The target is large ribosomal subunit protein uL23 from Candidatus Gottesmanbacteria.

Target sequence: MIQQSLVLKKPVITEKSINDAARGVYTFEVDVKADKNIIRKTINEMFNVHVTKITTVRIKGKKRSAGKKRIAVFQPDRKKARVRLKSGEKISLFEVGQTK

Starting nanobody: EVQLLESGGGEVQPGGSLRLSCAASGFTISSYYMSWYRQAPGKQREWVSVILRRGLTQYAESVKGRFTISRDNAKNTLYLQMSSLRAEDTAVYYCVRGFLPFGGIFILDPEYWGQGTLVTVKP

Backbone model:
């Protein structure tokens, strides 16, 4: 049996993503190994919402040769998911700085 | 009144197994996110596992493949089956109603914490 690690690593909270949230689109950094099915299921169950569209992007980590400085700097791969919710549904995480 | 009563902790040798139980009262466990957290001496609390309201489970990478969260809705009881235990698993384990993702910045469901049960894995 293959167990699933934490699928949603963090919300992507930027001026753009907050604007997207007003249109029902939410952005998360997710486990690189997570597919669209598990991401959708996790969001639906975690926030009691209905994801109608999902797009993922794998962001390749960069290998950097630091000139002659010897220590390679590696950035690991990351994955982002943008999800659209059913009309009228919201995820309050994107309102944390605005809920008061 | 909400109560969470953990049991099943104890001493175990490396590679051993334990099953933690958490008897819940005052609420129906399947209506909430239920989690296990742990805190080793001198360390911050860390998330171990969660079972979501509809039964989807997720695990911290450090315990994936060794620990299994489950619940028995008829007994209103949450479980953590731990196997292949290691010295670094030594901690007080907490049954938690709720889930505190993203380093605890947000709380999904109002949190309630049990008293904790000590698990000691001998070096």
């Amino acid at each position: 049996m293959i167990q699933q690690s934490l699928v949603l690593k963090k919300p992507v909270i930027t001026e753009k993503s907050i604007n997207d949230a007003a249109r029902g689109v939410y952005t998360f950094e997710v486990d690189v190994k997570a597919d669209k099915n598990i991401i959708r299921k996790t969001i639906n169950e975690m926030f009691n919402v209905h994801v109608t569209k999902i797009t993922t992007v794998r962001i390749k980590g960069k290998k950097r040769s630091a000139g002659k400085k010897r220590i390679a700097v590696f950035q690991p791969d990351r994955k982002k998911a943008r999800v659209r919710l059913k009309s009228g549904e919201k995820i309050s995480l994107f309102e944390v700085g605005q809920t008061k | 009144e909400v109560q969470l009563l953990e049991s099943g902790g104890g001493e175990v040798q490396p590679g051993g197994s334990l099953r933690l139980s958490c008897a819940a009262s005052g609420f129906t466990i399947s209506s909430y996110y239920m989690s296990w957290y742990r805190q080793a001496p001198g360390k911050q609390r860390e998330w171990v596992s969660v079972i979501l309201r509809r039964g989807l489970t997720q695990y911290a990478e450090s315990v994936k493949g060794r620990f299994t969260i489950s619940r028995d809705n008829a007994k209103n009881t949450l479980y953590l089956q731990m196997s292949s235990l290691r010295a670094e698993d030594t901690a007080v384990y907490y049954c938690v109603r709720g889930f505190l993702p993203f380093g605890g910045i947000f709380i999904l469901d109002p949190e309630y914490w049990g008293q904790g049960t000590l698990v000691t894995v001998k070096p």

All structures here are computed, and the outcomes are predictions from their interfaces, not measurements.

The first substitution is F106N, numbering sequentially along each chain. The binder's Phe106, in CDR3, rests against target Leu93 and Val96. The variant ranks far worse than the starting design, which remains the template. No reliable binding pose emerges, probably because a small polar amide covers this greasy patch poorly.

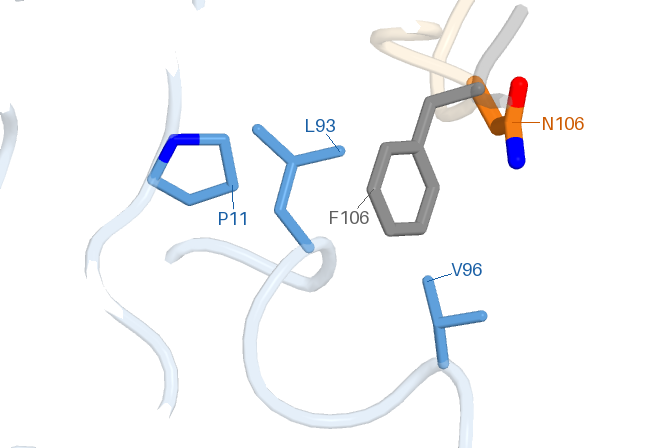
F106N overlaid on the template's pose, with the old side chain gray, the new one orange, and target Pro11, Leu93 and Val96 blue. Here and below, any dashes link polar atoms that lie close in one sampled model; a bond that most other predictions lack is treated as absent in the text.

L52K+R54Y+F102L alters two loops. In CDR2, Leu52 touches target Glu45 and Met46, and Arg54 touches Glu45; in CDR3, Phe102 covers target Leu8 through Pro11 and Leu93. The modelled interaction gets much weaker, and the nanobody's placement becomes uncertain. Lost hydrophobic contact in either loop could be responsible.

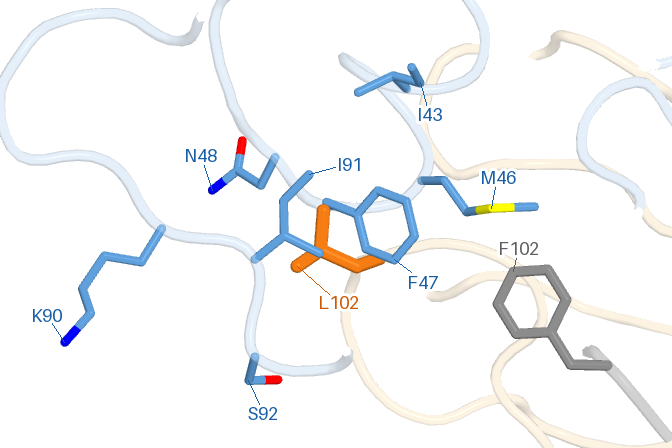
F102L overlaid on the template's pose, near target Met46, Phe47 and Ile91.

F106Y adds a hydroxyl to the ring beside target Leu93 and Val96. This variant is expected to be a stronger binder and becomes the template. Tyr106 keeps Leu93 and trades Val96 for target Phe47, suggesting that contact between the aromatic rings helps.

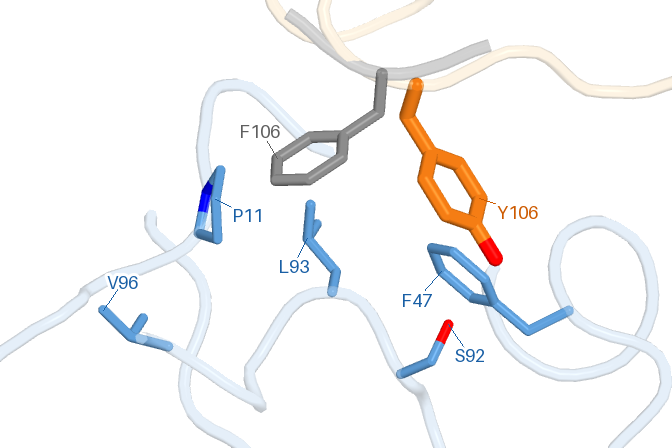
F106Y with target Phe47, Leu93 and Val96.

I105Q replaces a CDR3 isoleucine that has no steady contact with the target. It ranks worse and is set aside. Gln105 has no steady partner either, so the contacts do not explain the decline.

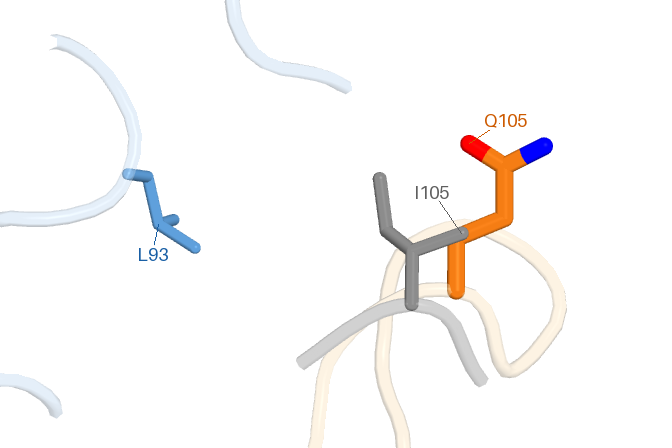
I105Q with target Leu93.

Q58D+Y59Q+Y106V changes CDR2 and removes the ring touching target Phe47 and Leu93. Binder Gln58 hydrogen-bonds to target Thr42 and the Val7 backbone, while binder Tyr59 leans on target Gln3 and pairs backbones with Gln4 and Leu6. A much weaker binder is expected, with no dependable pose. Both the hydrogen-bond network and the aromatic packing may suffer.

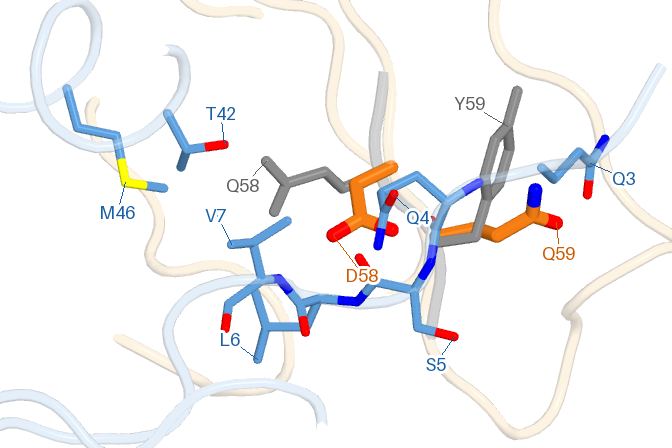
Q58D+Y59Q overlaid on the template's pose, with target Gln3 through Val7 and Thr42.

P110R exchanges a CDR3 proline with no lasting target contact for a long, charged residue. The variant ranks far worse and cannot be placed with confidence. Proline restricts the backbone, so it may hold the loop in a useful shape.

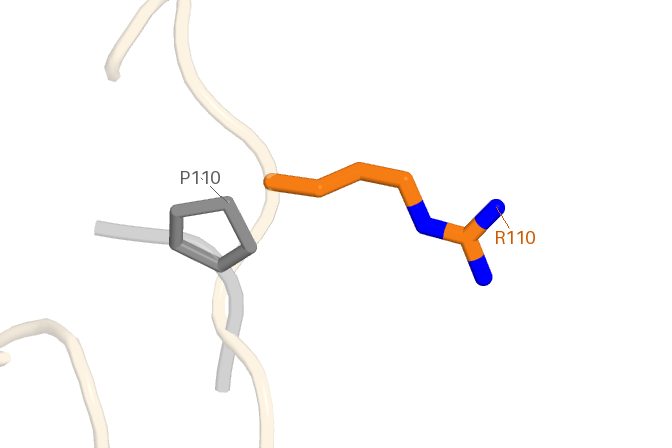
P110R, with no target residue close enough to draw.

Y59N changes only the tyrosine that meets target Gln3, Gln4 and Leu6. The modelled interaction weakens greatly, leaving no convincing pose. Asparagine can form the same backbone hydrogen bonds, which suggests that the tyrosine side chain helps position this segment.

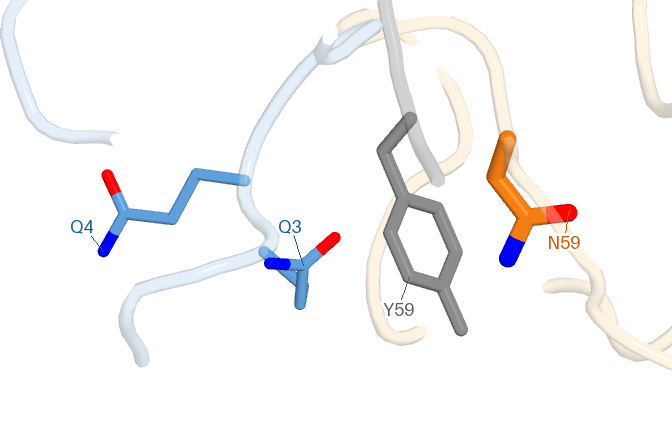
Y59N with target Gln3 and Gln4.

Q58S+Y59V puts smaller side chains where the binder meets the target's N-terminal stretch and Thr42. This pair ranks far worse, and its binding mode is unresolved. Serine may be too short to bridge target Val7 and Thr42, and valine lacks tyrosine's flat ring.

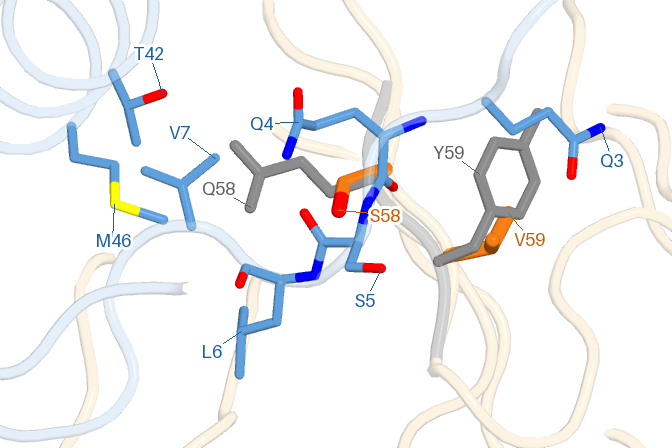
Q58S+Y59V overlaid on the template's pose, with target Gln3 through Val7 and Thr42.

In L52H+R54N+L108F, all three positions face a target helix: the template's Leu52 and Arg54 contact Glu45, the latter also through a backbone hydrogen bond, and its Leu108 contacts Met46. The prediction is a much weaker binder without a trustworthy pose. The fit against the helix may be disturbed, though no single substitution can be blamed.

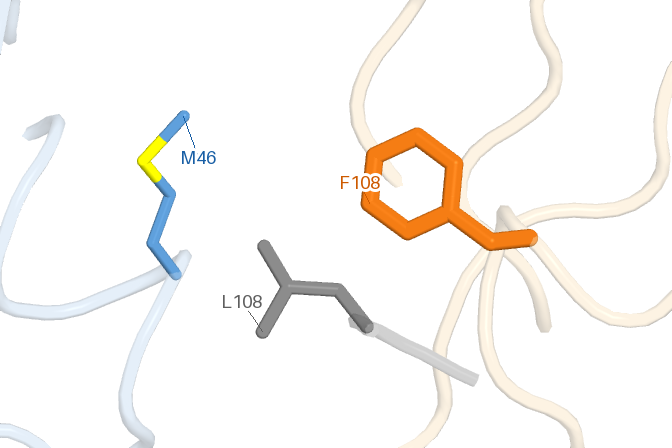
L108F overlaid on the template's pose, with target Met46.

L52F+R54L places hydrophobic residues at the two CDR2 positions touching target Glu45. It ranks about the same, so the template stays. Phe52 reaches target Thr42, Glu45 and Met46, and Leu54 still touches Glu45, but binder Lys64 loses target Ser5. Broader packing may offset that loss and the removal of a positive charge near the glutamate.

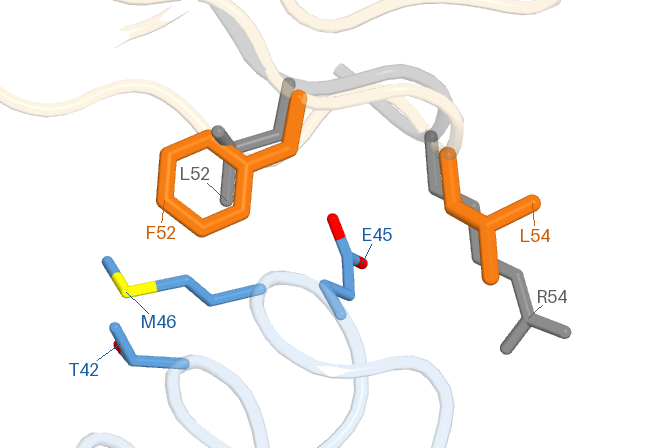
L52F+R54L with target Thr42, Glu45 and Met46.

Y33W+Y59F+L108G involves every CDR. Tyr33, in CDR1, lies against target Glu45 and Met46 and hydrogen-bonds to their backbone; Tyr59 meets the target's N-terminal stretch, and Leu108 its Met46. The modelled interaction becomes far weaker, with no clear pose. Tryptophan might crowd the helix and glycine might loosen CDR3, but neither effect can be separated from the lost Tyr59 hydroxyl.

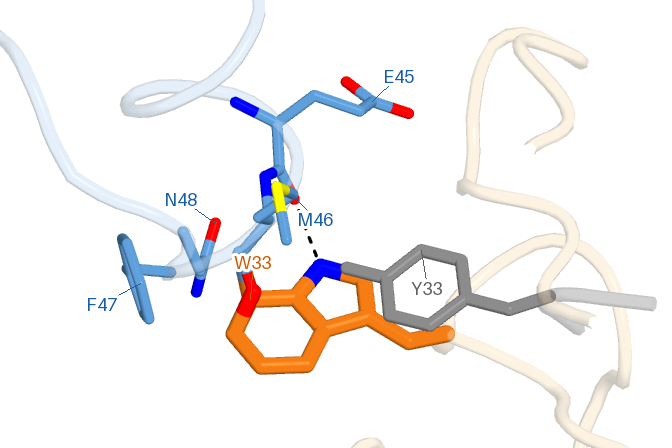
Y33W with target Glu45 through Asn48.

L52H+Y59W replaces the leucine on target Glu45 and the tyrosine on target Gln3. It ranks far worse, and no reliable contacts can be read. Histidine may be too polar at position 52, or tryptophan too bulky at 59.

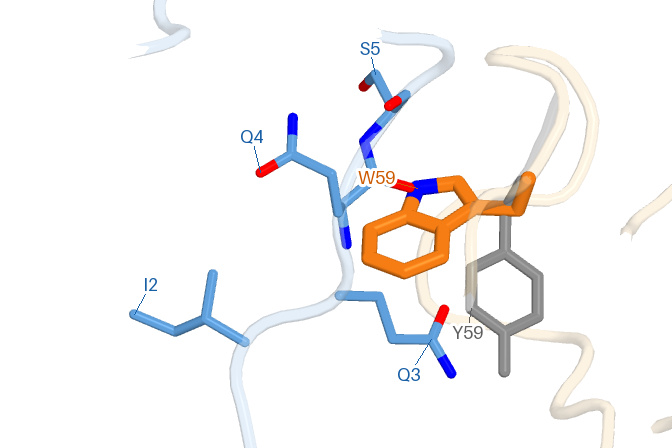
Y59W overlaid on the template's pose, with target Ile2 through Ser5.

Y33H+I105Q shrinks the ring on target Glu45 and Met46 and revisits the isoleucine with no steady partner. The modelled interaction gets stronger, and both substitutions enter the template. His33 keeps only a hydrogen bond to the target's Glu45 backbone, while Gln105 makes no steady contact. Since I105Q alone ranks worse, His33 probably drives the gain, perhaps because a smaller ring fits more easily.

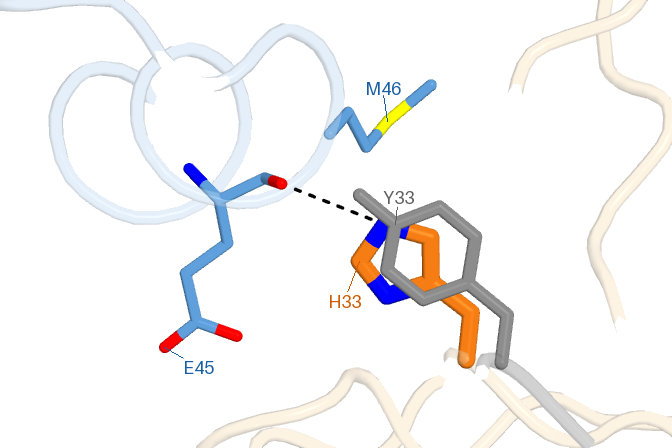
Y33H with target Glu45 and Met46.

H33Y+Y106F+D109E restores two starting residues and lengthens a CDR3 aspartate. In the template, His33 bonds to target Glu45, Tyr106 touches target Phe47 and Leu93, and Asp109 has no regular partner. The variant is expected to be a weaker binder. Tyr33 regains target Met46 and binder Arg53 bonds to the target's Glu45 backbone, but Phe106 loses target Phe47 and Leu52 loses target Met46. Binder Glu61 also approaches target Asp31, so repulsion may add to the cost of lost packing.

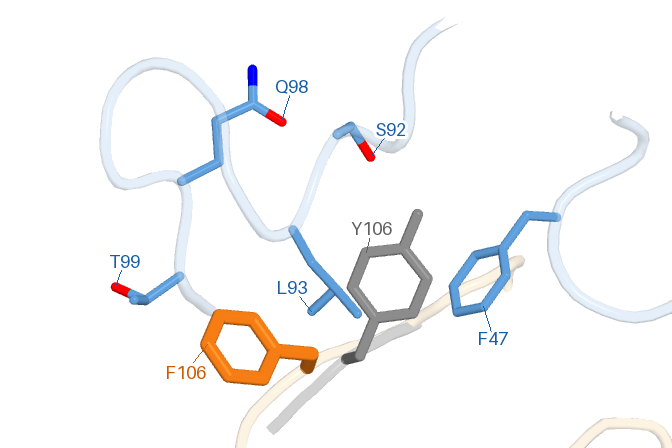
Y106F with target Phe47, Ser92 and Leu93.

R53N+Y59N replaces a CDR2 arginine that only grazes target Glu45, along with the tyrosine on target Gln3. The result ranks far worse. Asn53 still grazes Glu45, but Asn59 retains only its backbone bond to target Leu6, and framework Glu61 and Lys64 lose hydrogen bonds to target Ser5. Given its earlier effect alone, Y59N is the likely cause.

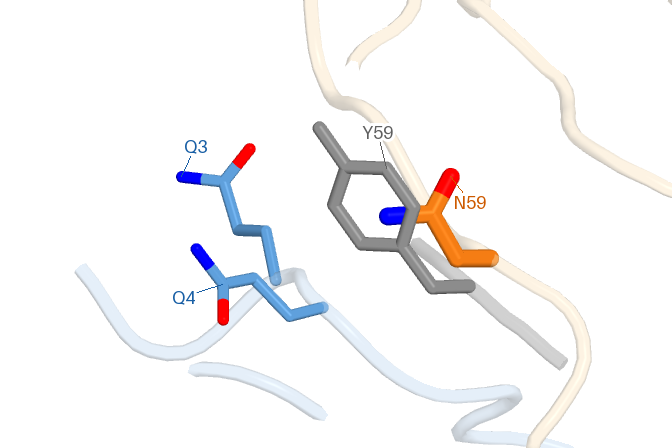
Y59N with target Gln3 and Gln4.

L52T+Y59F shortens the leucine now touching target Glu45 and Met46 and removes the hydroxyl from the ring on target Gln3. Much weaker binding is predicted. Thr52 hydrogen-bonds to Glu45 but loses Met46, and Phe59 loses its backbone bond to target Leu6. Binder Thr68 no longer bonds to target Gln3, and binder Phe102 and Tyr106 both leave target Phe47. Such scattered losses suggest that the whole nanobody shifts.

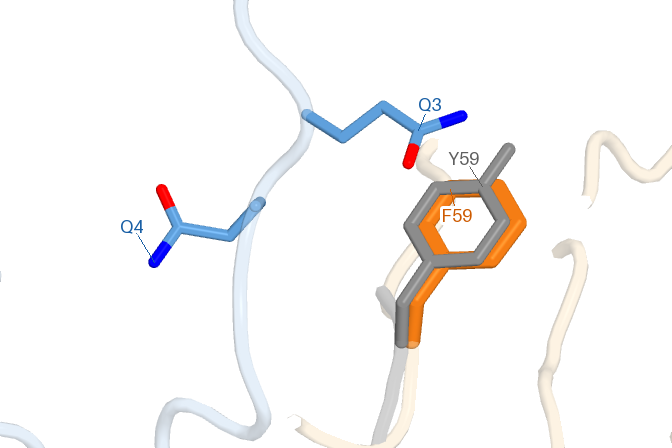
Y59F with target Gln3 and Gln4.

L56K+Q58H+Y106I puts a charge at CDR2's Leu56, which lies against target Ile38, Lys41 and Thr42. It also replaces the glutamine bridging target Val7 and Thr42 and the ring on target Phe47 and Leu93. The modelled interaction is far weaker and the pose uncertain. Repulsion from Lys41, broken hydrogen bonds and lost aromatic contact are all plausible causes.

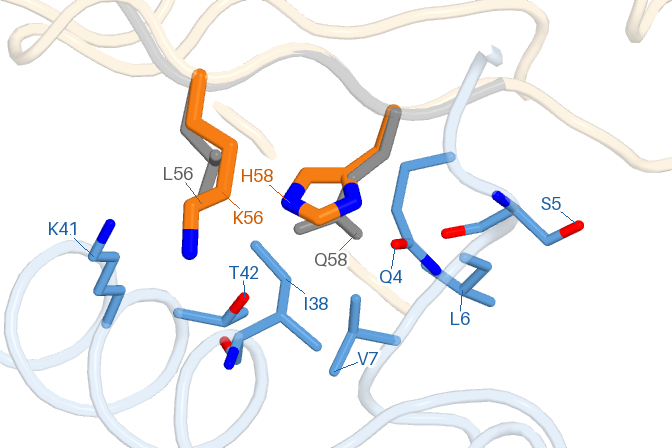
L56K+Q58H overlaid on the template's pose, with target Val7, Ile38, Lys41 and Thr42.

F102Y adds a hydroxyl to the CDR3 ring nestled among target Leu8 through Pro11, Phe28 and Phe47. This variant ranks worse. Tyr102 keeps only Lys9, Lys10 and Pro11. Binder Tyr106 trades target Phe47 for Pro11, and binder Phe99 picks up target Leu6. The hydroxyl probably keeps the ring from settling into a nonpolar pocket.

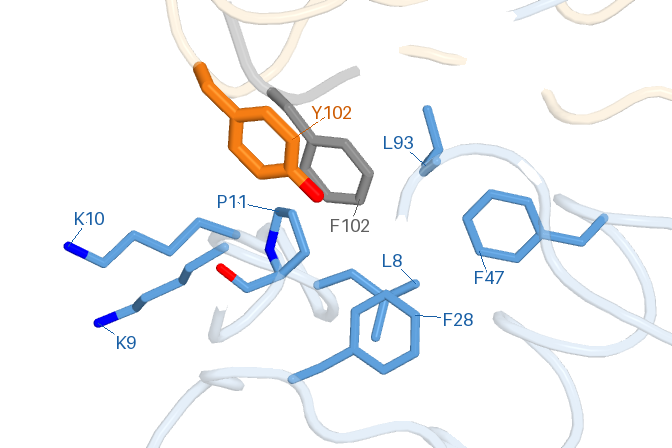
F102Y with target Leu8 through Pro11, Phe28 and Phe47.

H33F+L52F+Y106F installs phenylalanine in place of the histidine bonded to target Glu45, the leucine on target Glu45 and Met46, and the tyrosine on target Phe47 and Leu93. It is expected to be a stronger binder and becomes the template. Phe33 rests on target Met46, Phe52 spans target Thr42, Glu45 and Met46, and Phe106 holds target Phe47. Binder Phe99 and Leu108 lose target Met46 and Phe47, respectively. Aromatic cover over the helix may outweigh these losses and the missing hydrogen bond, although the credit belongs to the combination.

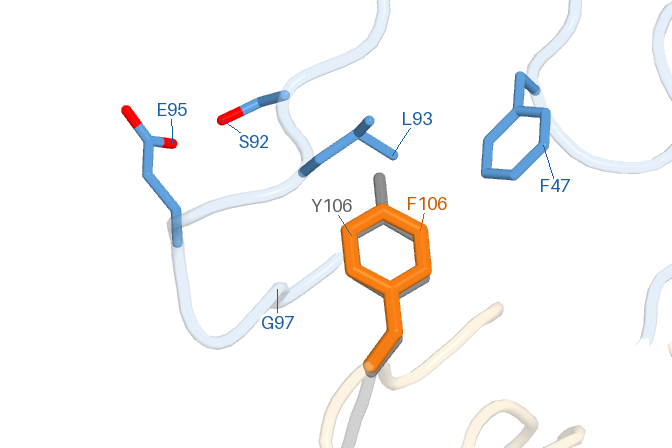
Y106F with target Phe47, Ser92 and Leu93.

That variant is the best overall. It differs from the start by Y33F+L52F+I105Q, ranks far better, and has a confidently predicted interface.

Final nanobody: EVQLLESGGGEVQPGGSLRLSCAASGFTISSYFMSWYRQAPGKQREWVSVIFRRGLTQYAESVKGRFTISRDNAKNTLYLQMSSLRAEDTAVYYCVRGFLPFGGQFILDPEYWGQGTLVTVKP

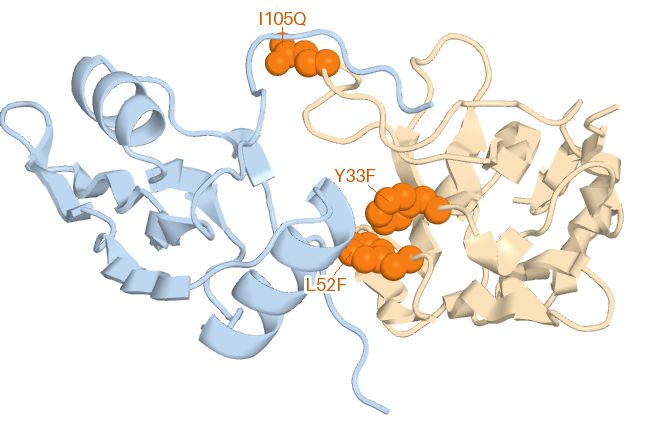
The final complex, with the target pale blue, the binder pale orange, and side chains that differ from the start as orange spheres.

The predictions favor a binder that holds three parts of this target. Along the target's Gln3 through Val7, they favor binder Gln58 and Tyr59, supported by framework Trp47 and hydrogen bonds from Glu61, Lys64 and Thr68. Every variant replacing Gln58 or Tyr59 ranks far worse, although only Y59N is tested alone.

Over the target helix from Lys41 to Met46, they favor hydrophobic cover: phenylalanines at binder positions 33 and 52, with leucines retained at 56 and 108. Around target Pro11, Phe28 and Phe47, they favor CDR3 rings, with phenylalanine at 102 and either phenylalanine or tyrosine at 106, depending on the accompanying residues.

They disfavor asparagine at binder positions 59 and 106, a hydroxyl on the ring at 102, and arginine in place of Pro110. Polar residues at 52 also warrant caution, though that evidence comes only from combined substitutions.